A nanobody loop against a bacterial DUF3892 domain

The surface this nanobody covers lies where the target's beta strands meet a helix. It offers the edge of a strand, a hydrophobic patch of tryptophans and methionines, and a few polar side chains around the rim. The target is a bacterial DUF3892 domain-containing protein.

Target sequence: MTVRIYQVHMEGGEEHEHIAEVAWVNVADPNEKGTSSRSGMVQWLEEAPSHRAIVSDGMSSVEVGVVNATPKYLRTHADGKWTNNLLALPRY

Starting nanobody: QVKLQQSGGGLVQPGGSLRLSCAASESVSNIVSRGWYRQAPGNQRELVATISSGGSTNYADSVKGRFTISRDNAKNTVYLQMNNLEPGDTAVYYCNLRGQKYGGLQVLYWGQGTQVTVSS

A model of the two together, with the target as the first chain:
Amino acid sequence: MTVRIYQVHMEGGEEHEHIAEVAWVNVADPNEKGTSSRSGMVQWLEEAPSHRAIVSDGMSSVEVGVVNATPKYLRTHADGKWTNNLLALPRY
Amino acid sequence: QVKLQQSGGGLVQPGGSLRLSCAASESVSNIVSRGWYRQAPGNQRELVATISSGGSTNYADSVKGRFTISRDNAKNTVYLQMNNLEPGDTAVYYCNLRGQKYGGLQVLYWGQGTQVTVSS
Repeated sequence: MTVRIYQVHMEGGEEHEHIAEVAWVNVADPNEKGTSSRSGMVQWLEEAPSHRAIVSDGMSSVEVGVVNATPKYLRTHADGKWTNNLLALPRY
Repeated sequence: QVKLQQSGGGLVQPGGSLRLSCAASESVSNIVSRGWYRQAPGNQRELVATISSGGSTNYADSVKGRFTISRDNAKNTVYLQMNNLEPGDTAVYYCNLRGQKYGGLQVLYWGQGTQVTVSS
């Protein structure tokens, strides 16, 4: 199952570790969408390798991964490097 | 697939009452909350009322004391009793259901919307 993250909710700052909640949609079923806390999305991504999250602008996509910190947090990555595509998303 | 079917809207005079219903097409496990939102033309969708799985309620300040959210779990239905309606309550009303699904994800289901019009 792949979800697309399309909005972020920030708490306590403007860095990646301050993404507290994300809005997502199921790529295979646009009627299936919702939200997740940071810890909920981290848990879901770590449960199975088939669980994937992306950020997309309609032309390209980048994968969302888990940064192994305390606490763990979300960040996009491409070509073996961390990227900043989550911070560019609309806020809610 | 879970579908939310709304009913009970319409045209009413100021001071009147309406009861909105929102039935889920099937039982949903791990419900987090159910709620009512509204959207007037030219405005963003706004929260009206929520009820948690544990029965705790929350209301927008503009509707406190006039509106009551309730539920019937046996019928998979949430209700909004709207009393002492005002022209400012005119909007399309949407119900939602928030369920815990896929481990750490919460899925949001939305009803189709029902028009409420308060007019003299």

Residues are numbered sequentially along each chain, not by an antibody scheme. All structures and effects described here are computed predictions, judged at the interface, and none has been measured.

The binder starts out making its contacts through CDR3, the loop where all the mutations below fall. Its Gln106 and Leu108 form backbone hydrogen bonds with the target's strand, while Tyr102, Leu105 and Val107 lie against target side chains. Binder Arg98 hydrogen-bonds to target Thr35, and binder Lys101 forms a salt bridge with target Glu32. Each variant is compared with the parent sequence, the best design up to that point.

1. Binder glycine 103, which only grazes target Glu47, changes to proline. The variant is predicted to bind the target far better, and becomes the parent sequence. The proline brushes Gly40, Gln43, Trp44 and Glu47 on the target's helix. These contacts are light, so the gain may come from replacing a very flexible residue with one that steadies the loop.

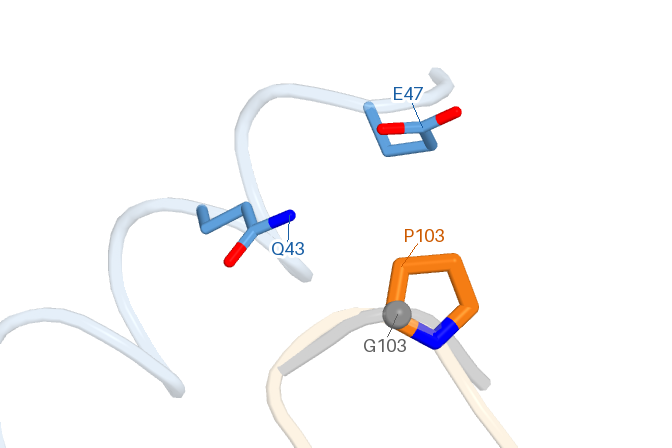
Glycine 103 to proline near target Gln43 and Glu47, with the old residue in gray, the new one in orange and target residues in blue. Dashes in these pictures mark polar contacts in a single prediction; the text counts only contacts that most of the models share.

2. Glycine 99 to histidine comes together with glutamine 100 to glutamate, at two binder positions with no steady hold on the target. In silico, affinity improves over the parent sequence, and both mutations are carried forward. Neither new residue makes a steady contact, and binder Tyr102 loses a contact it had in the parent with target Trp24. The contacts don't explain the gain, and neither mutation can be credited alone.

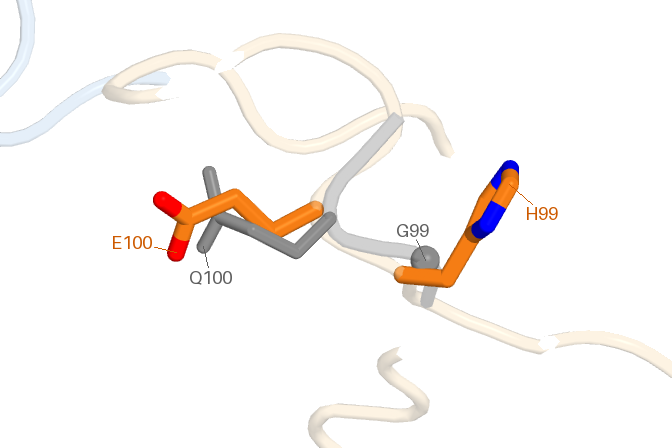
Glycine 99 to histidine and glutamine 100 to glutamate, with no target residue close enough to draw.

3. Binder glutamine 106, paired backbone to backbone with target Thr35, shortens to asparagine. Predicted binding is about flat, and the parent sequence stays. Asparagine keeps the same hydrogen bond, presumably because a main-chain bond can survive the loss of one side-chain carbon.

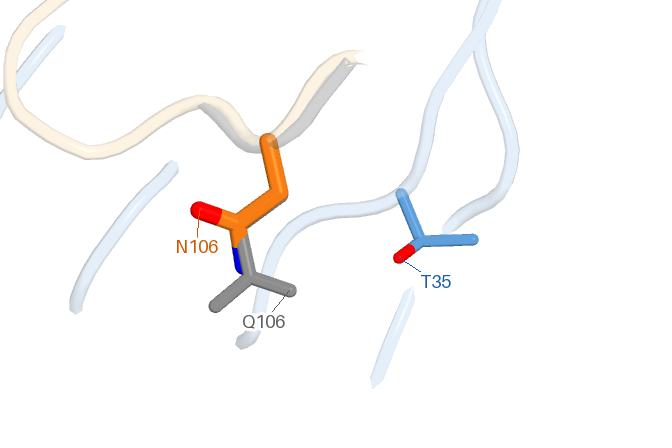
Glutamine 106 to asparagine beside target Thr35.

4. Consider proline 103 to isoleucine together with leucine 105 to valine. In the parent, the proline skims the target's helix and the leucine nestles against target Trp24, Met41 and Trp44. Modelled affinity is sharply lowered, and the pair is dropped. The binder no longer has a reliable placement, so there are no new contacts to read. A shorter side chain may underfill the hydrophobic patch, but either mutation could be responsible.

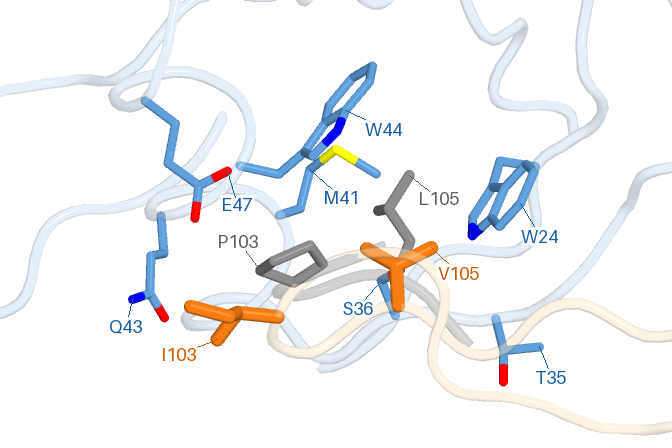
Proline 103 to isoleucine and leucine 105 to valine, with target residues including Trp24, Met41, Gln43 and Trp44.

5. Binder leucine 105, seated against those same tryptophans and methionine, becomes isoleucine with no other change. Versus the parent sequence, this variant is expected to bind far worse, and it is set aside. Its position on the target is uncertain. Isoleucine has the same atoms as leucine but branches nearer the backbone, which suggests that shape matters here as well as hydrophobicity.

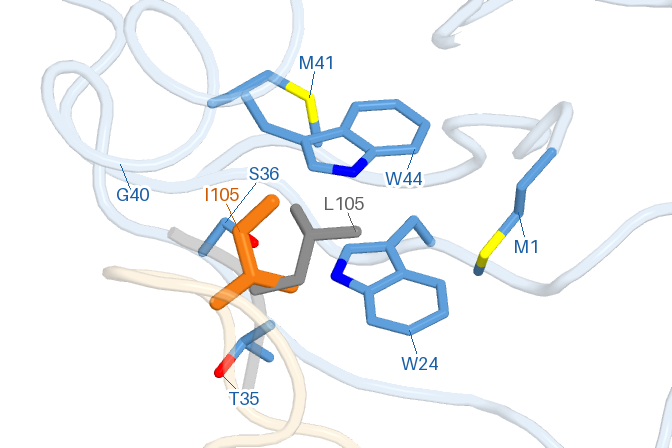
Leucine 105 to isoleucine among target residues including Trp24, Met41 and Trp44.

6. Leucine 108 to isoleucine alters a binder residue that rests on target Gly34 and shares a backbone hydrogen bond with target Lys33. Computed engagement with the target intensifies, and this variant becomes the parent sequence. The isoleucine keeps both contacts and adds none. Beta-branched residues favor extended backbones, so it may help this stretch lie along the target's strand.

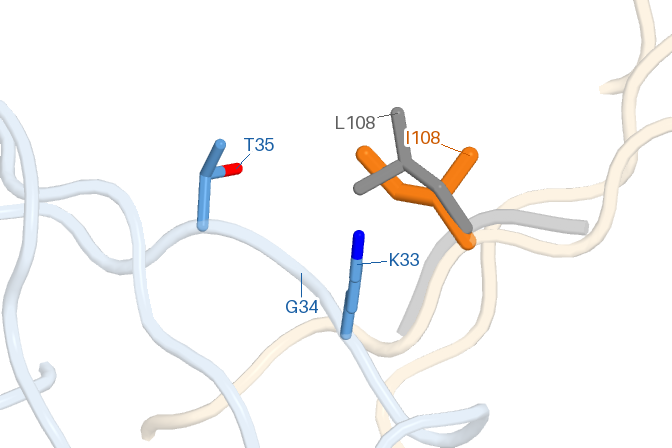
Leucine 108 to isoleucine beside target Lys33, Gly34 and Thr35.

7. Binder glutamine 106, the backbone partner of target Thr35, changes to tyrosine. The variant is predicted to bind worse, so glutamine stays. The backbone hydrogen bond survives and the ring finds no new partner. The contacts leave the loss unexplained, though a bulky aromatic may suit this spot less well than either amide.

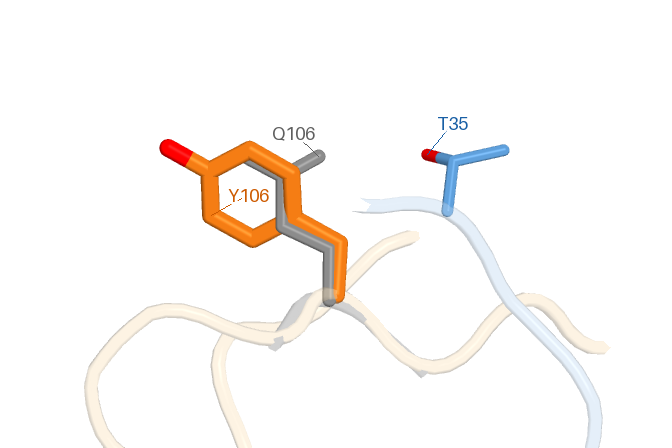
Glutamine 106 to tyrosine beside target Thr35.

8. Leucine 105 to tyrosine puts a ring where the binder meets target Trp24, Met41 and Trp44. In silico, affinity declines steeply, and the parent sequence is kept. No dependable arrangement of the complex emerges. A rigid ring with a polar tip is probably a poor fit for the space that leucine fills.

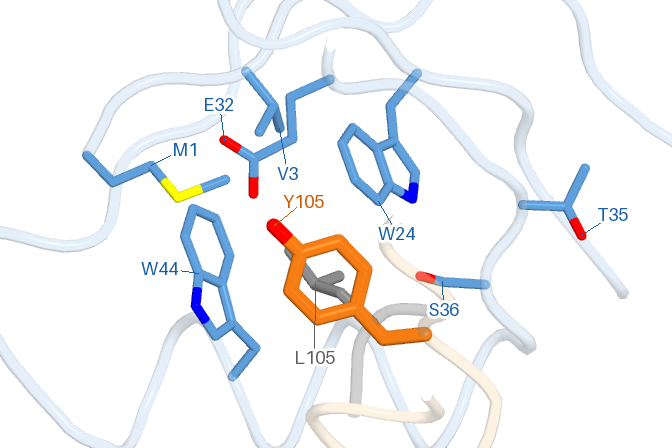
Leucine 105 to tyrosine among target residues including Val3, Trp24 and Trp44.

9. Binder tyrosine 102 lies against target Met1 and Glu32 and hydrogen-bonds to that glutamate. With tyrosine 102 to phenylalanine, predicted binding is far down, and the mutation is discarded. The ring still touches Met1 and now leans on target Trp44, but both the contact and the hydrogen bond with Glu32 are gone. Since the two side chains differ only by a hydroxyl, that group likely anchors the ring to the glutamate.

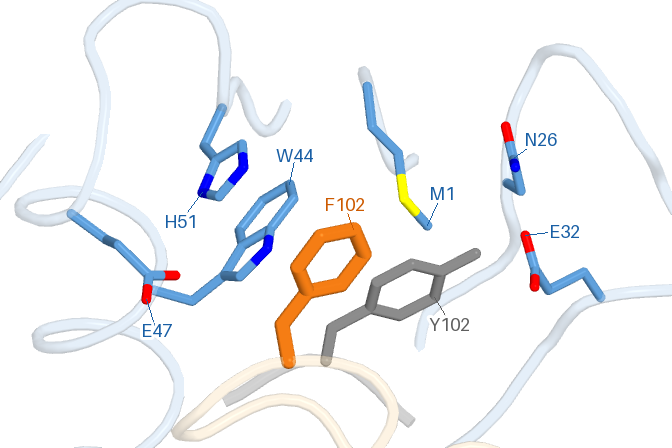
Tyrosine 102 to phenylalanine, with target residues including Met1, Glu32 and Trp44.

10. Consider leucine 105 to alanine, which trims the binder side chain touching target Trp24, Met41 and Trp44 to a methyl group. Modelled affinity is greatly lowered, and leucine is retained. The binder cannot be placed with confidence. Alanine probably leaves most of the hydrophobic patch uncovered.

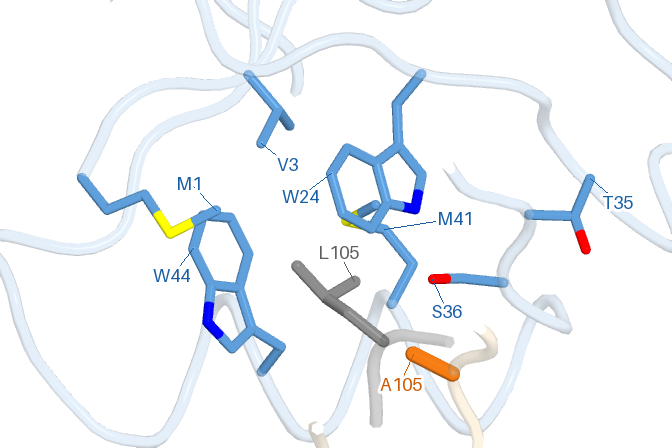
Leucine 105 to alanine among target residues including Trp24, Met41 and Trp44.

11. Tyrosine 102 to glutamate is combined with glycine 104 to leucine. The binder's tyrosine engages target Met1 and Glu32, and its glycine makes a backbone hydrogen bond to target Ser36. Versus the parent sequence, the variant is expected to bind far worse, and neither mutation is kept. The model offers no trustworthy complex. A glutamate could repel Glu32 and a leucine could crowd the loop, but the two effects cannot be separated.

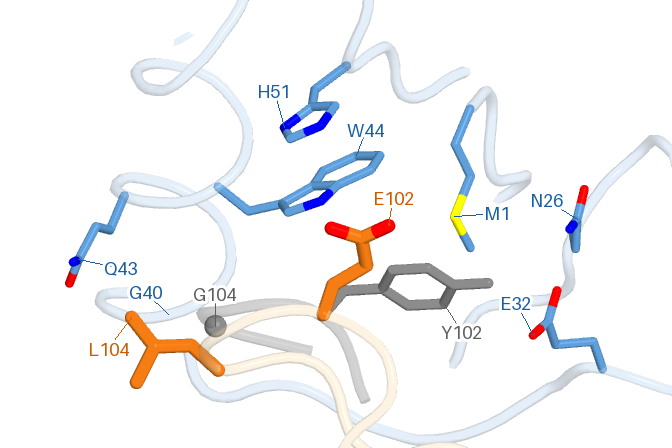
Tyrosine 102 to glutamate and glycine 104 to leucine, with target residues including Met1, Glu32, Gln43 and Trp44.

12. Binder proline 103, in light contact with the target's helix, becomes serine. Computed engagement remains roughly steady, so the parent sequence keeps its proline. The serine hydrogen-bonds to target Gln43, and binder Tyr102 regains its contact with target Trp24. These additions may offset some lost rigidity, or the proline ring may simply be unnecessary.

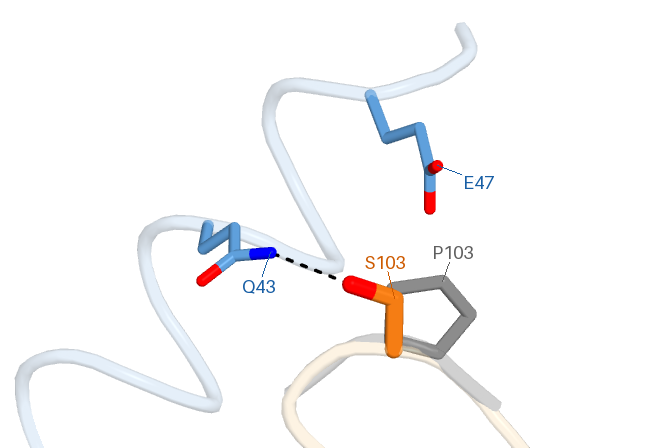
Proline 103 to serine near target Gln43 and Glu47.

13. Tyrosine 102 to asparagine is paired with valine 107 to isoleucine. The binder's tyrosine touches target Met1 and Glu32, while its valine sits against target Trp24 and Glu32. The variant is predicted to bind far worse and goes no further. How it would sit on the target is unresolved. Losing the tyrosine could be enough, given the phenylalanine result, so this says little about isoleucine at 107.

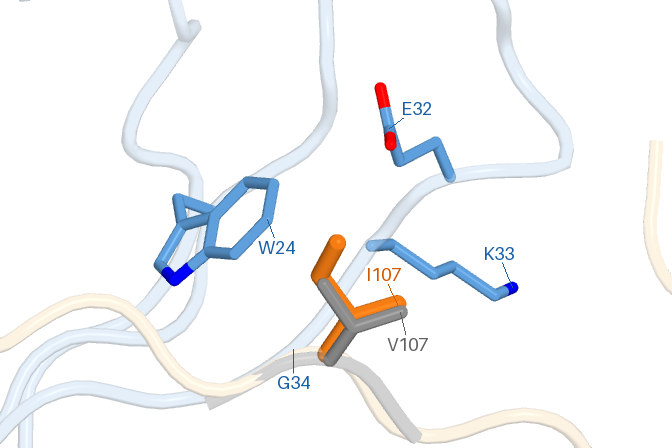
Valine 107 to isoleucine beside target Trp24, Glu32, Lys33 and Gly34.

14. Binder leucine 105, tucked against target Trp24, Met41 and Trp44, changes to phenylalanine. In silico, affinity falls far below that of the parent sequence, which stands. The ring keeps those partners and also reaches target Ser36 and Gly40, while binder Gly104 gains a backbone hydrogen bond with target Ser37. However, binder Arg98 loses its bond to target Thr35, and binder Tyr102 lets go of target Glu32 entirely. The larger side chain seems to fit only by shifting the loop off its polar anchors.

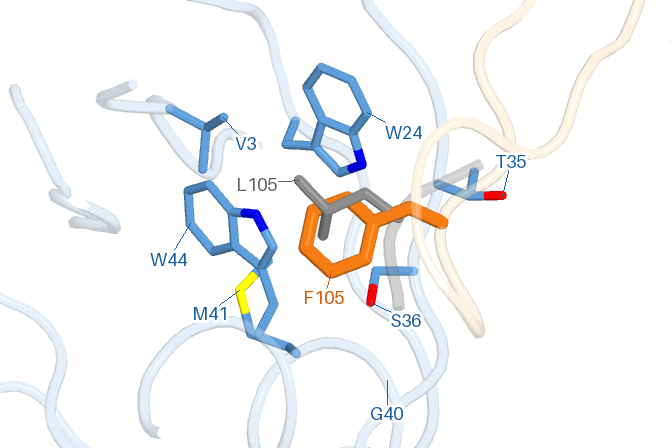
Leucine 105 to phenylalanine among target residues including Trp24, Ser36, Gly40, Met41 and Trp44.

15. Leucine 105 to glutamine and valine 107 to alanine change two binder residues that share target Trp24, with the leucine also touching Met41 and Trp44 and the valine touching Glu32. Predicted binding is down sharply, and both mutations are dropped. No convincing placement is found. One adds polarity and the other removes bulk, so both plausibly weaken the hydrophobic contact, in unknown proportion.

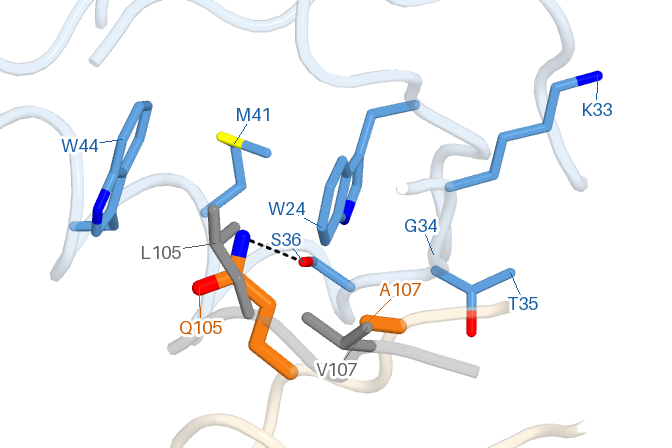
Leucine 105 to glutamine and valine 107 to alanine, with target residues including Trp24, Met41 and Trp44.

16. Consider proline 103 to valine, where the binder brushes target Gly40, Gln43, Trp44 and Glu47. Modelled affinity is neither clearly raised nor lowered, and the parent sequence is unchanged. The valine settles against Gln43. With proline, serine and valine performing alike, the early gain may owe more to leaving glycine behind than to any particular contact.

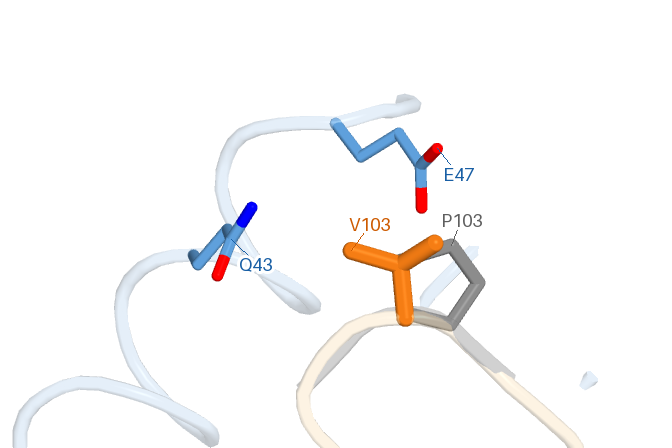
Proline 103 to valine near target Gln43 and Glu47.

The best design overall is variant 6, which carries glycine 99 to histidine, glutamine 100 to glutamate, glycine 103 to proline and leucine 108 to isoleucine. It is predicted to bind far better than the starting nanobody. Its interface is modelled with confidence and includes a hydrogen bond from framework Gln1 of the binder to the backbone of target Asn31.

Final nanobody: QVKLQQSGGGLVQPGGSLRLSCAASESVSNIVSRGWYRQAPGNQRELVATISSGGSTNYADSVKGRFTISRDNAKNTVYLQMNNLEPGDTAVYYCNLRHEKYPGLQVIYWGQGTQVTVSS

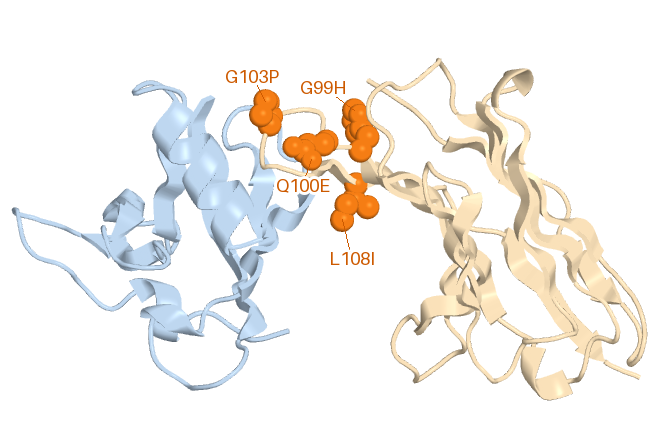
The whole final complex, with the target in pale blue, the binder in pale orange and side chains that differ from the start as orange spheres.

What does this target want from a binder? The predictions favor leucine at binder position 105, against target Trp24, Met41 and Trp44, and they disfavor smaller, aromatic or beta-branched replacements. They also favor tyrosine at 102, with its hydroxyl available to target Glu32. Binder Arg98, Lys101, Gly104 and Val107 complete the interface and are sensible to keep, though none was changed on its own.

Along the target's strand, the predictions favor preserving the backbone hydrogen bonds, with glutamine or asparagine over tyrosine at binder position 106 and isoleucine over leucine at 108. Position 103 accepts proline, serine or valine, and glycine appears best avoided. Histidine 99 and glutamate 100 are favored as a pair, for reasons that remain unclear. Extra bulk that gains contacts at the hydrophobic patch is disfavored when it costs the loop its hydrogen bonds to target Glu32 and Thr35.